# Shaping a minibinder for a bacterial monooxygenase

The starting design is a helical minibinder of 74 residues, modelled against an antibiotic biosynthesis monooxygenase from Acetobacteraceae. All structures and effects on binding described here come from calculation, not experiment.

Target sequence: MSERTAFVVIAEFVARPERMGDFLVECRADAASSVGLEPGCRSFDAVVPDDAPDHVVLYEVYDSAAAFAAHKATAHYARFAQAVAEMTVGTPVVRSCTRVG

Starting design: SRRAERIVEAFRAIIEAVRRQVEGNVRSLGKAAVEKQLEVEMEGLRARAGKISPEDFEALMRQYEELLEEARAQ

The binder's first helix lies across a helical face of the target. Binder residues I7, A10 and F11, with R48 from the second helix, gather around target L37, while R6 rests on target V35. Further along, A13 meets target A29, and E16 and R20 lean on target V25. Polar links complete the interface: R20 forms a salt bridge with target D22, and Q21 and S28 hydrogen-bond to target R79 and E86, respectively.

Each trial makes one substitution in the template, the best design so far.

## Trial 1: R48→E

Problem: What does reversing a charge on the second helix do?

Solution: R48→E is predicted to be tolerated, and the template stays. Glutamate lies against target L37 as arginine does, suggesting that charge matters little to this contact. Binder E41 also gains a salt bridge to target R79, without a net benefit.

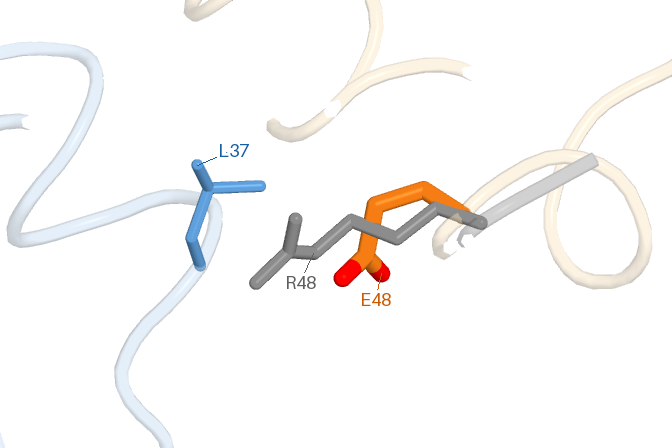
R48→E beside target L37, with the old side chain gray, the new one orange and the target's residues blue. Dashes in these pictures mark polar contacts in a single prediction; some don't hold up in repeat predictions, and the text doesn't count them.

## Trial 2: E41→D

Problem: Does it matter if this second-helix acid is one carbon shorter?

Solution: The calculation finds E41→D harmless, and the template is unchanged. Glutamate only grazes target R79 and aspartate makes no lasting contact, so there is apparently little to lose.

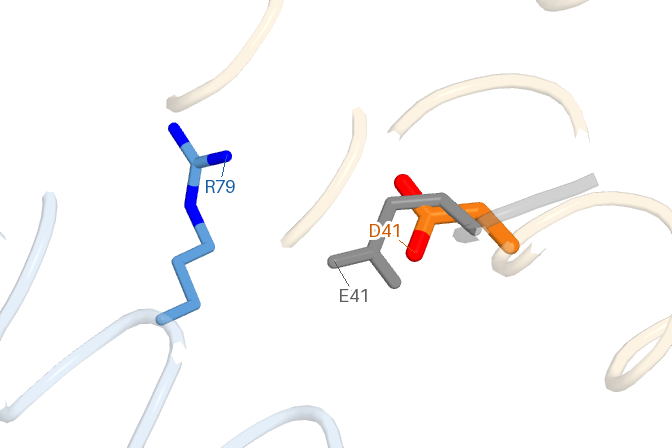
E41→D near target R79.

## Trial 3: A13→D

Problem: How does an acid fare in the middle of the first helix?

Solution: A13→D is predicted to be very damaging. Alanine sits against target A29, whereas the variant has no reliable placement. Aspartate probably brings too much bulk and charge to a close, nonpolar contact.

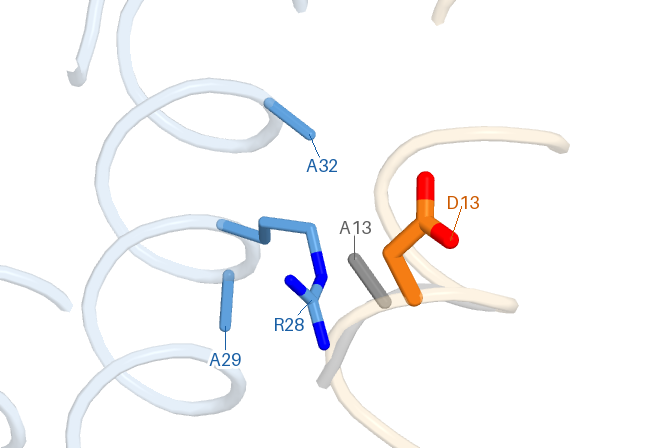
A13→D overlaid on the template's pose, with target R28, A29 and A32.

## Trial 4: A10→F

Problem: What happens with an aromatic ring one turn earlier?

Solution: The calculation strongly disfavors A10→F. Alanine's methyl group touches target L37, but with phenylalanine the binder finds no dependable pose. The ring is suitably hydrophobic, so size is the likely obstacle.

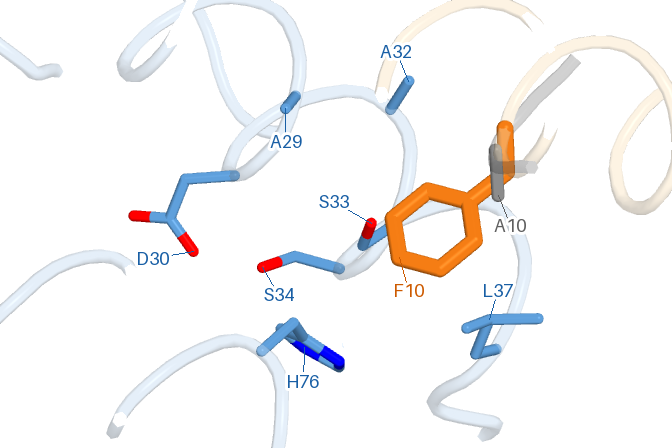
A10→F overlaid on the template's pose, with nearby target residues including S33, L37 and H76.

## Trial 5: F11→A

Problem: What follows from trimming the neighboring ring to a methyl group?

Solution: F11→A is predicted to weaken binding greatly. Phenylalanine covers part of target L37, and without it the binder's position becomes uncertain. Alanine presumably leaves a gap, and may also loosen the binder's own core.

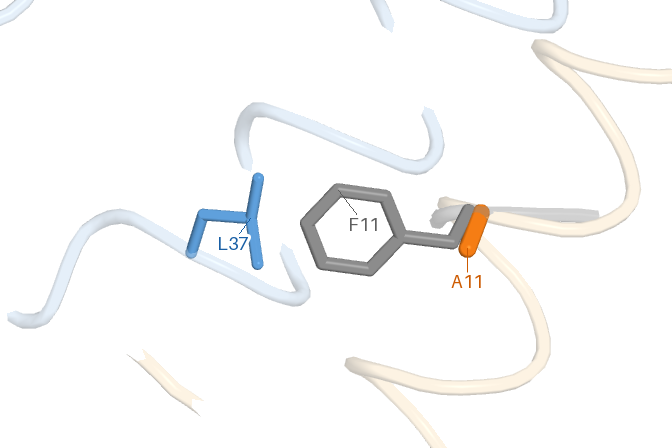
F11→A overlaid on the template's pose, with target L37.

## Trial 6: A17→R

Problem: How does a long, positive side chain do at position 17?

Solution: The modelled interaction gets much weaker with A17→R. Alanine only brushes target V25, E26, A29 and R79. Arginine presses on the last three and pairs with E26, but brings its charge close to R79. Although binder Q37 gains contact with R79, E16 leaves target V25 and Q21 loses its hydrogen bond. Crowding and repulsion seem to outweigh the new salt bridge.

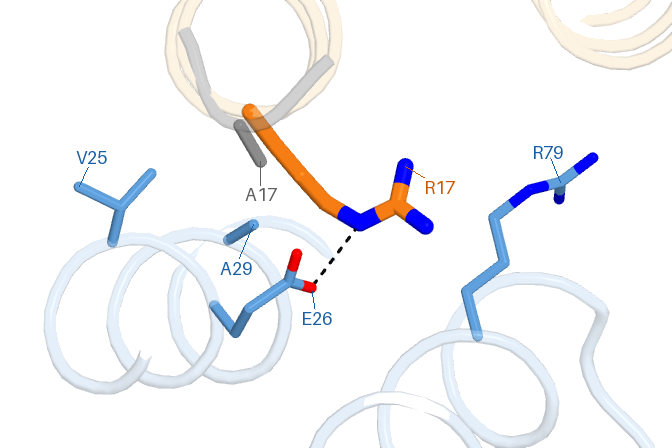
A17→R among target V25, E26, A29 and R79.

## Trial 7: R6→E

Problem: What does a charge reversal near the binder's N-terminus do?

Solution: R6→E is predicted to be very harmful. Arginine lies along target V35, while the glutamate variant cannot be placed with confidence. Arginine's length or charge may matter, but this one contact does not explain so large an effect.

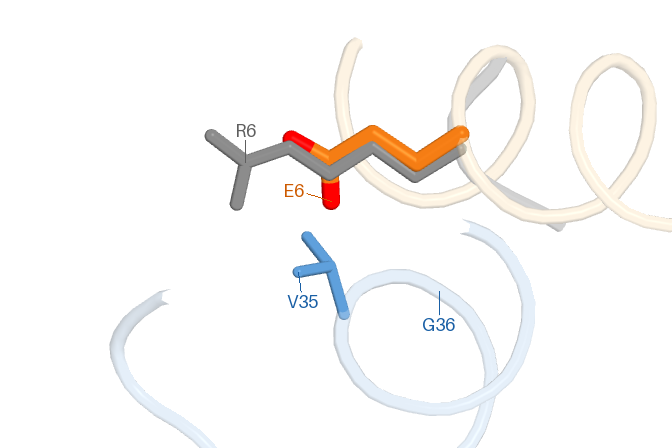
R6→E overlaid on the template's pose, with target V35 and G36.

## Trial 8: V18→K

Problem: How does lysine compare with this first-helix valine?

Solution: V18→K is heavily disfavored by the calculation. Valine just reaches target R79, and lysine leaves the binding pose in doubt. Repulsion between the two positive charges is a plausible cause.

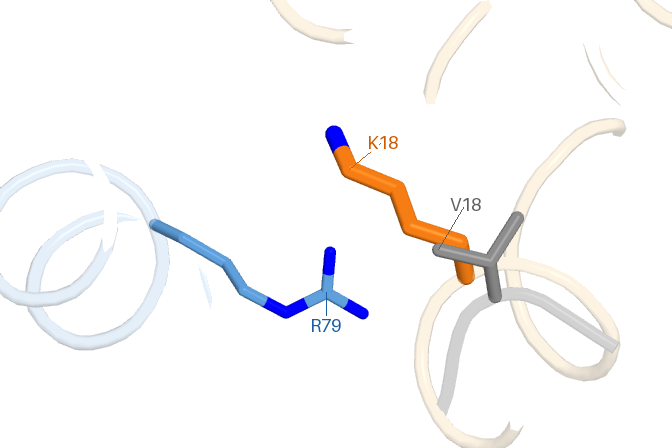
V18→K near target R79.

## Trial 9: I7→S

Problem: What if position 7 becomes small and polar?

Solution: Predicted binding weakens sharply with I7→S. Isoleucine nestles against target L37, but the serine variant yields no convincing complex. Serine probably offers too little nonpolar surface to cover the leucine.

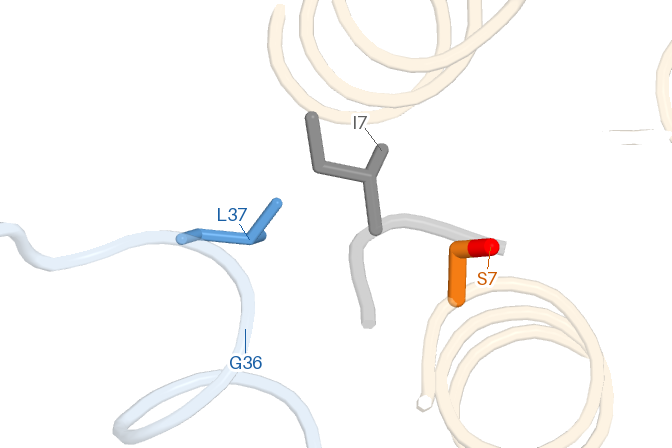
I7→S beside target G36 and L37.

## Trial 10: Q21→H

Problem: How does a polar ring compare with a flexible amide?

Solution: Q21→H is predicted to weaken binding. Glutamine's hydrogen bond to target R79 gives way to glancing contacts with target E26, R79 and E86. The shorter, stiffer histidine may be unable to line up with a partner.

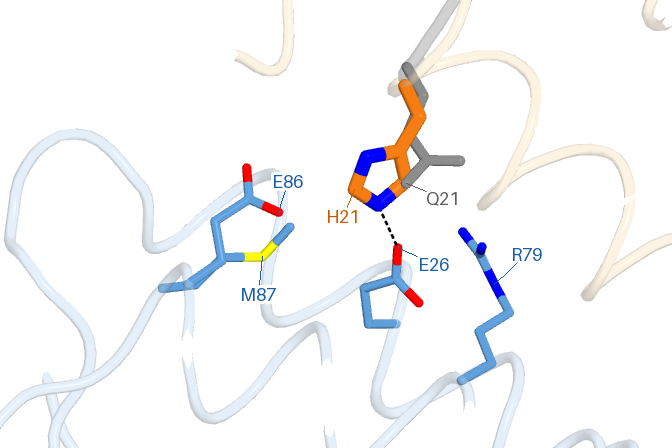
Q21→H among target E26, R79, E86 and M87.

## Trial 11: A10→H

Problem: What does a smaller, more polar ring than phenylalanine do at position 10?

Solution: A10→H is predicted to be severely damaging. Alanine's contact with target L37 again gives way to an uncertain pose. Two chemically different rings share this outcome, which points to a lack of room.

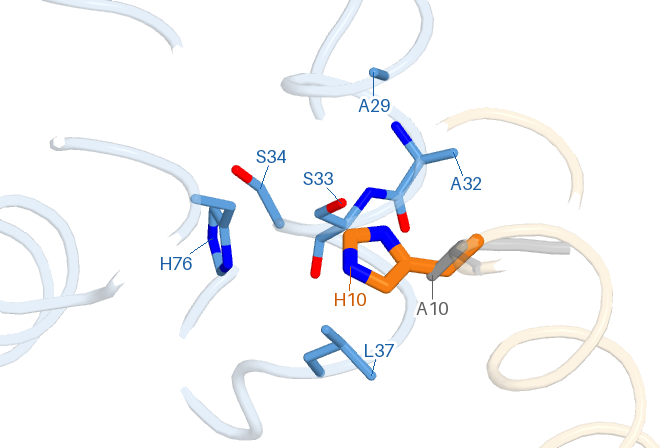
A10→H overlaid on the template's pose, with nearby target residues including S33, L37 and H76.

## Trial 12: L29→K

Problem: What does a positive charge do at the far end of the first helix?

Solution: The modelled interaction gets stronger with L29→K, and this variant becomes the template. Leucine hardly meets target E86, whereas lysine forms a salt bridge with it. Binder Q21 also trades its hydrogen bond to target R79 for bonds to target R19 and D22, and settles against M87. Both the charge pair and this rearrangement may contribute.

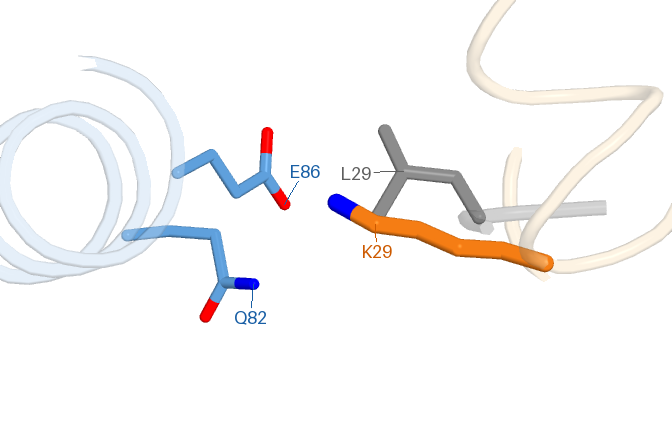
L29→K with target Q82 and E86, the old binder overlaid on the new pose.

## Trial 13: A13→F

Problem: How does position 13 respond to a large hydrophobic residue?

Solution: The calculation strongly disfavors A13→F. Alanine touches only target A29, while phenylalanine also reaches R28 and A32, so more contact need not mean a better fit. Together with the aspartate result, this suggests a space suited to a small residue.

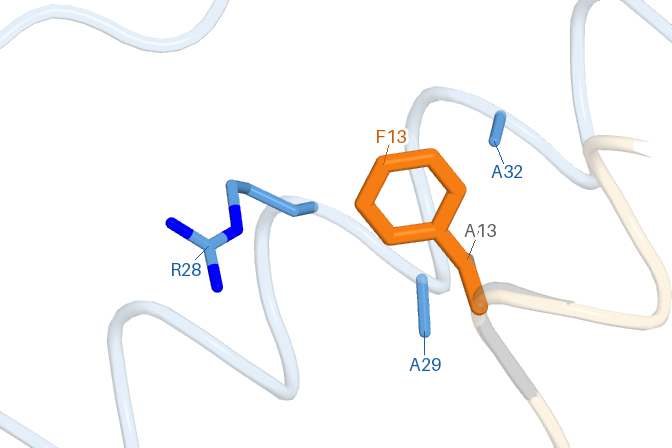
A13→F against target R28, A29 and A32.

## Trial 14: V18→D

Problem: What does a negative charge do at position 18?

Solution: V18→D is predicted to be advantageous, and it joins K29 in the template. Valine's faint contact with target R79 becomes a salt bridge, and binder E41 pairs with R79 too. These gains apparently outweigh losing a hydrogen bond from the binder's A17 backbone to R79, and Q21's contact with target M87. Charge matching would also explain the earlier lysine result.

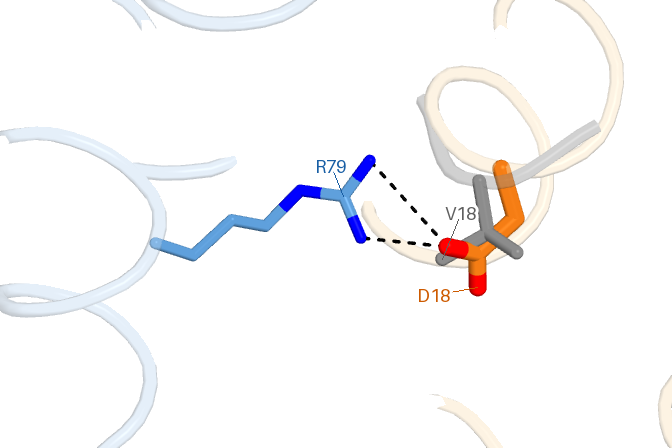
V18→D beside target R79.

## Trial 15: E41→H

Problem: How does histidine fare at position 41 in the new template?

Solution: E41→H is predicted to be very harmful. Histidine still touches target R79 but cannot reproduce glutamate's salt bridge. The harmless E41→D kept the charge and came in a template lacking this bridge, so the position's importance may depend on its surroundings.

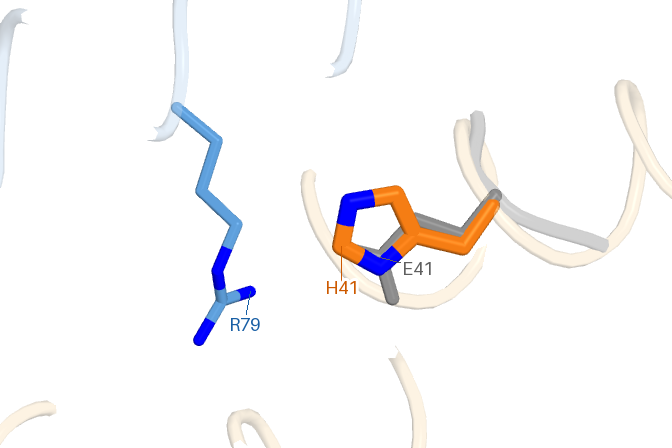
E41→H beside target R79.

## Trial 16: D18→N

Problem: What happens when aspartate becomes its neutral look-alike?

Solution: The modelled interaction gets far weaker with D18→N. The salt bridge to target R79 disappears and the binder shifts, leaving asparagine against target L37. Binder Q21 loses its bonds to target R19 and D22 as well. Since the two side chains are similar in shape, the charge appears to help hold the binder in register.

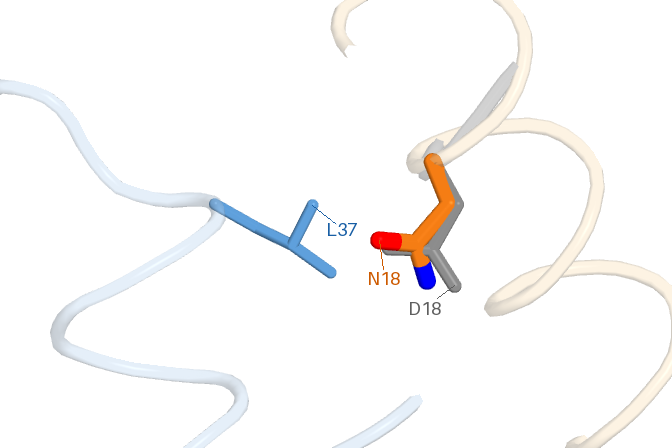
D18→N with target L37, the old binder overlaid on the new pose.

## Trial 17: A17→I

Problem: What does uncharged, branched bulk do at position 17?

Solution: A17→I is predicted to weaken binding substantially. Isoleucine turns alanine's light contacts with target E26, A29 and R79 into firm ones, but binder I7 loses target L37 and Q21 loses target R19 and D22. As with arginine, local gains come with losses elsewhere, suggesting that bulk here pries the helix out of position.

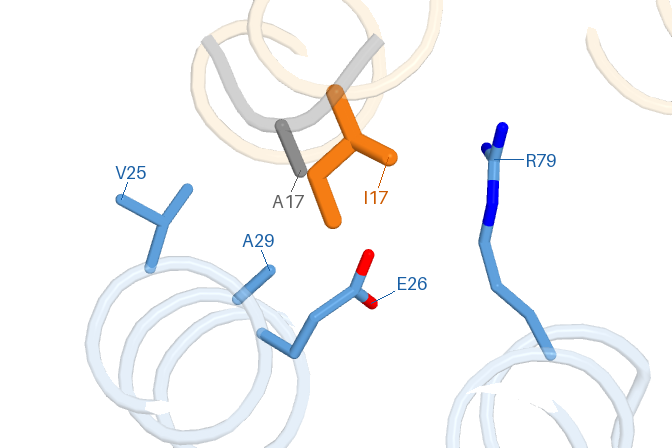
A17→I among target V25, E26, A29 and R79.

## What this target wants from a binder

The best design carries L29→K and V18→D. Its interface is modelled with confidence, and its predicted binding is much stronger than that of the start.

Final design: SRRAERIVEAFRAIIEADRRQVEGNVRSKGKAAVEKQLEVEMEGLRARAGKISPEDFEALMRQYEELLEEARAQ

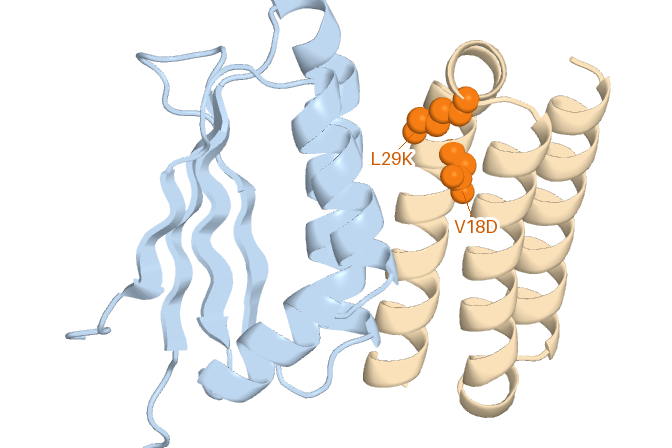
The final complex, with the target pale blue, the binder pale orange and the substituted side chains as orange spheres.

The predictions favor large hydrophobic side chains at binder positions 7 and 11, covering target L37, and arginine over glutamate at position 6, beside target V35. Alanine is preferred at 10, 13 and 17, where the helix seems to run close to the target. Position 48 accepts either charge.

Along the polar stretch, the calculation favors complementary partners: acids at binder 18 and 41 for target R79, lysine at 29 for target E86, and glutamine at 21 for target R19 and D22. Binder R20 also pairs with target D22, though no trial tests it.

The changes to avoid, by these predictions, are enlarging the three alanines, shrinking the residues at 7 and 11, placing positive charge next to target R79, and neutralizing the acids that pair with it.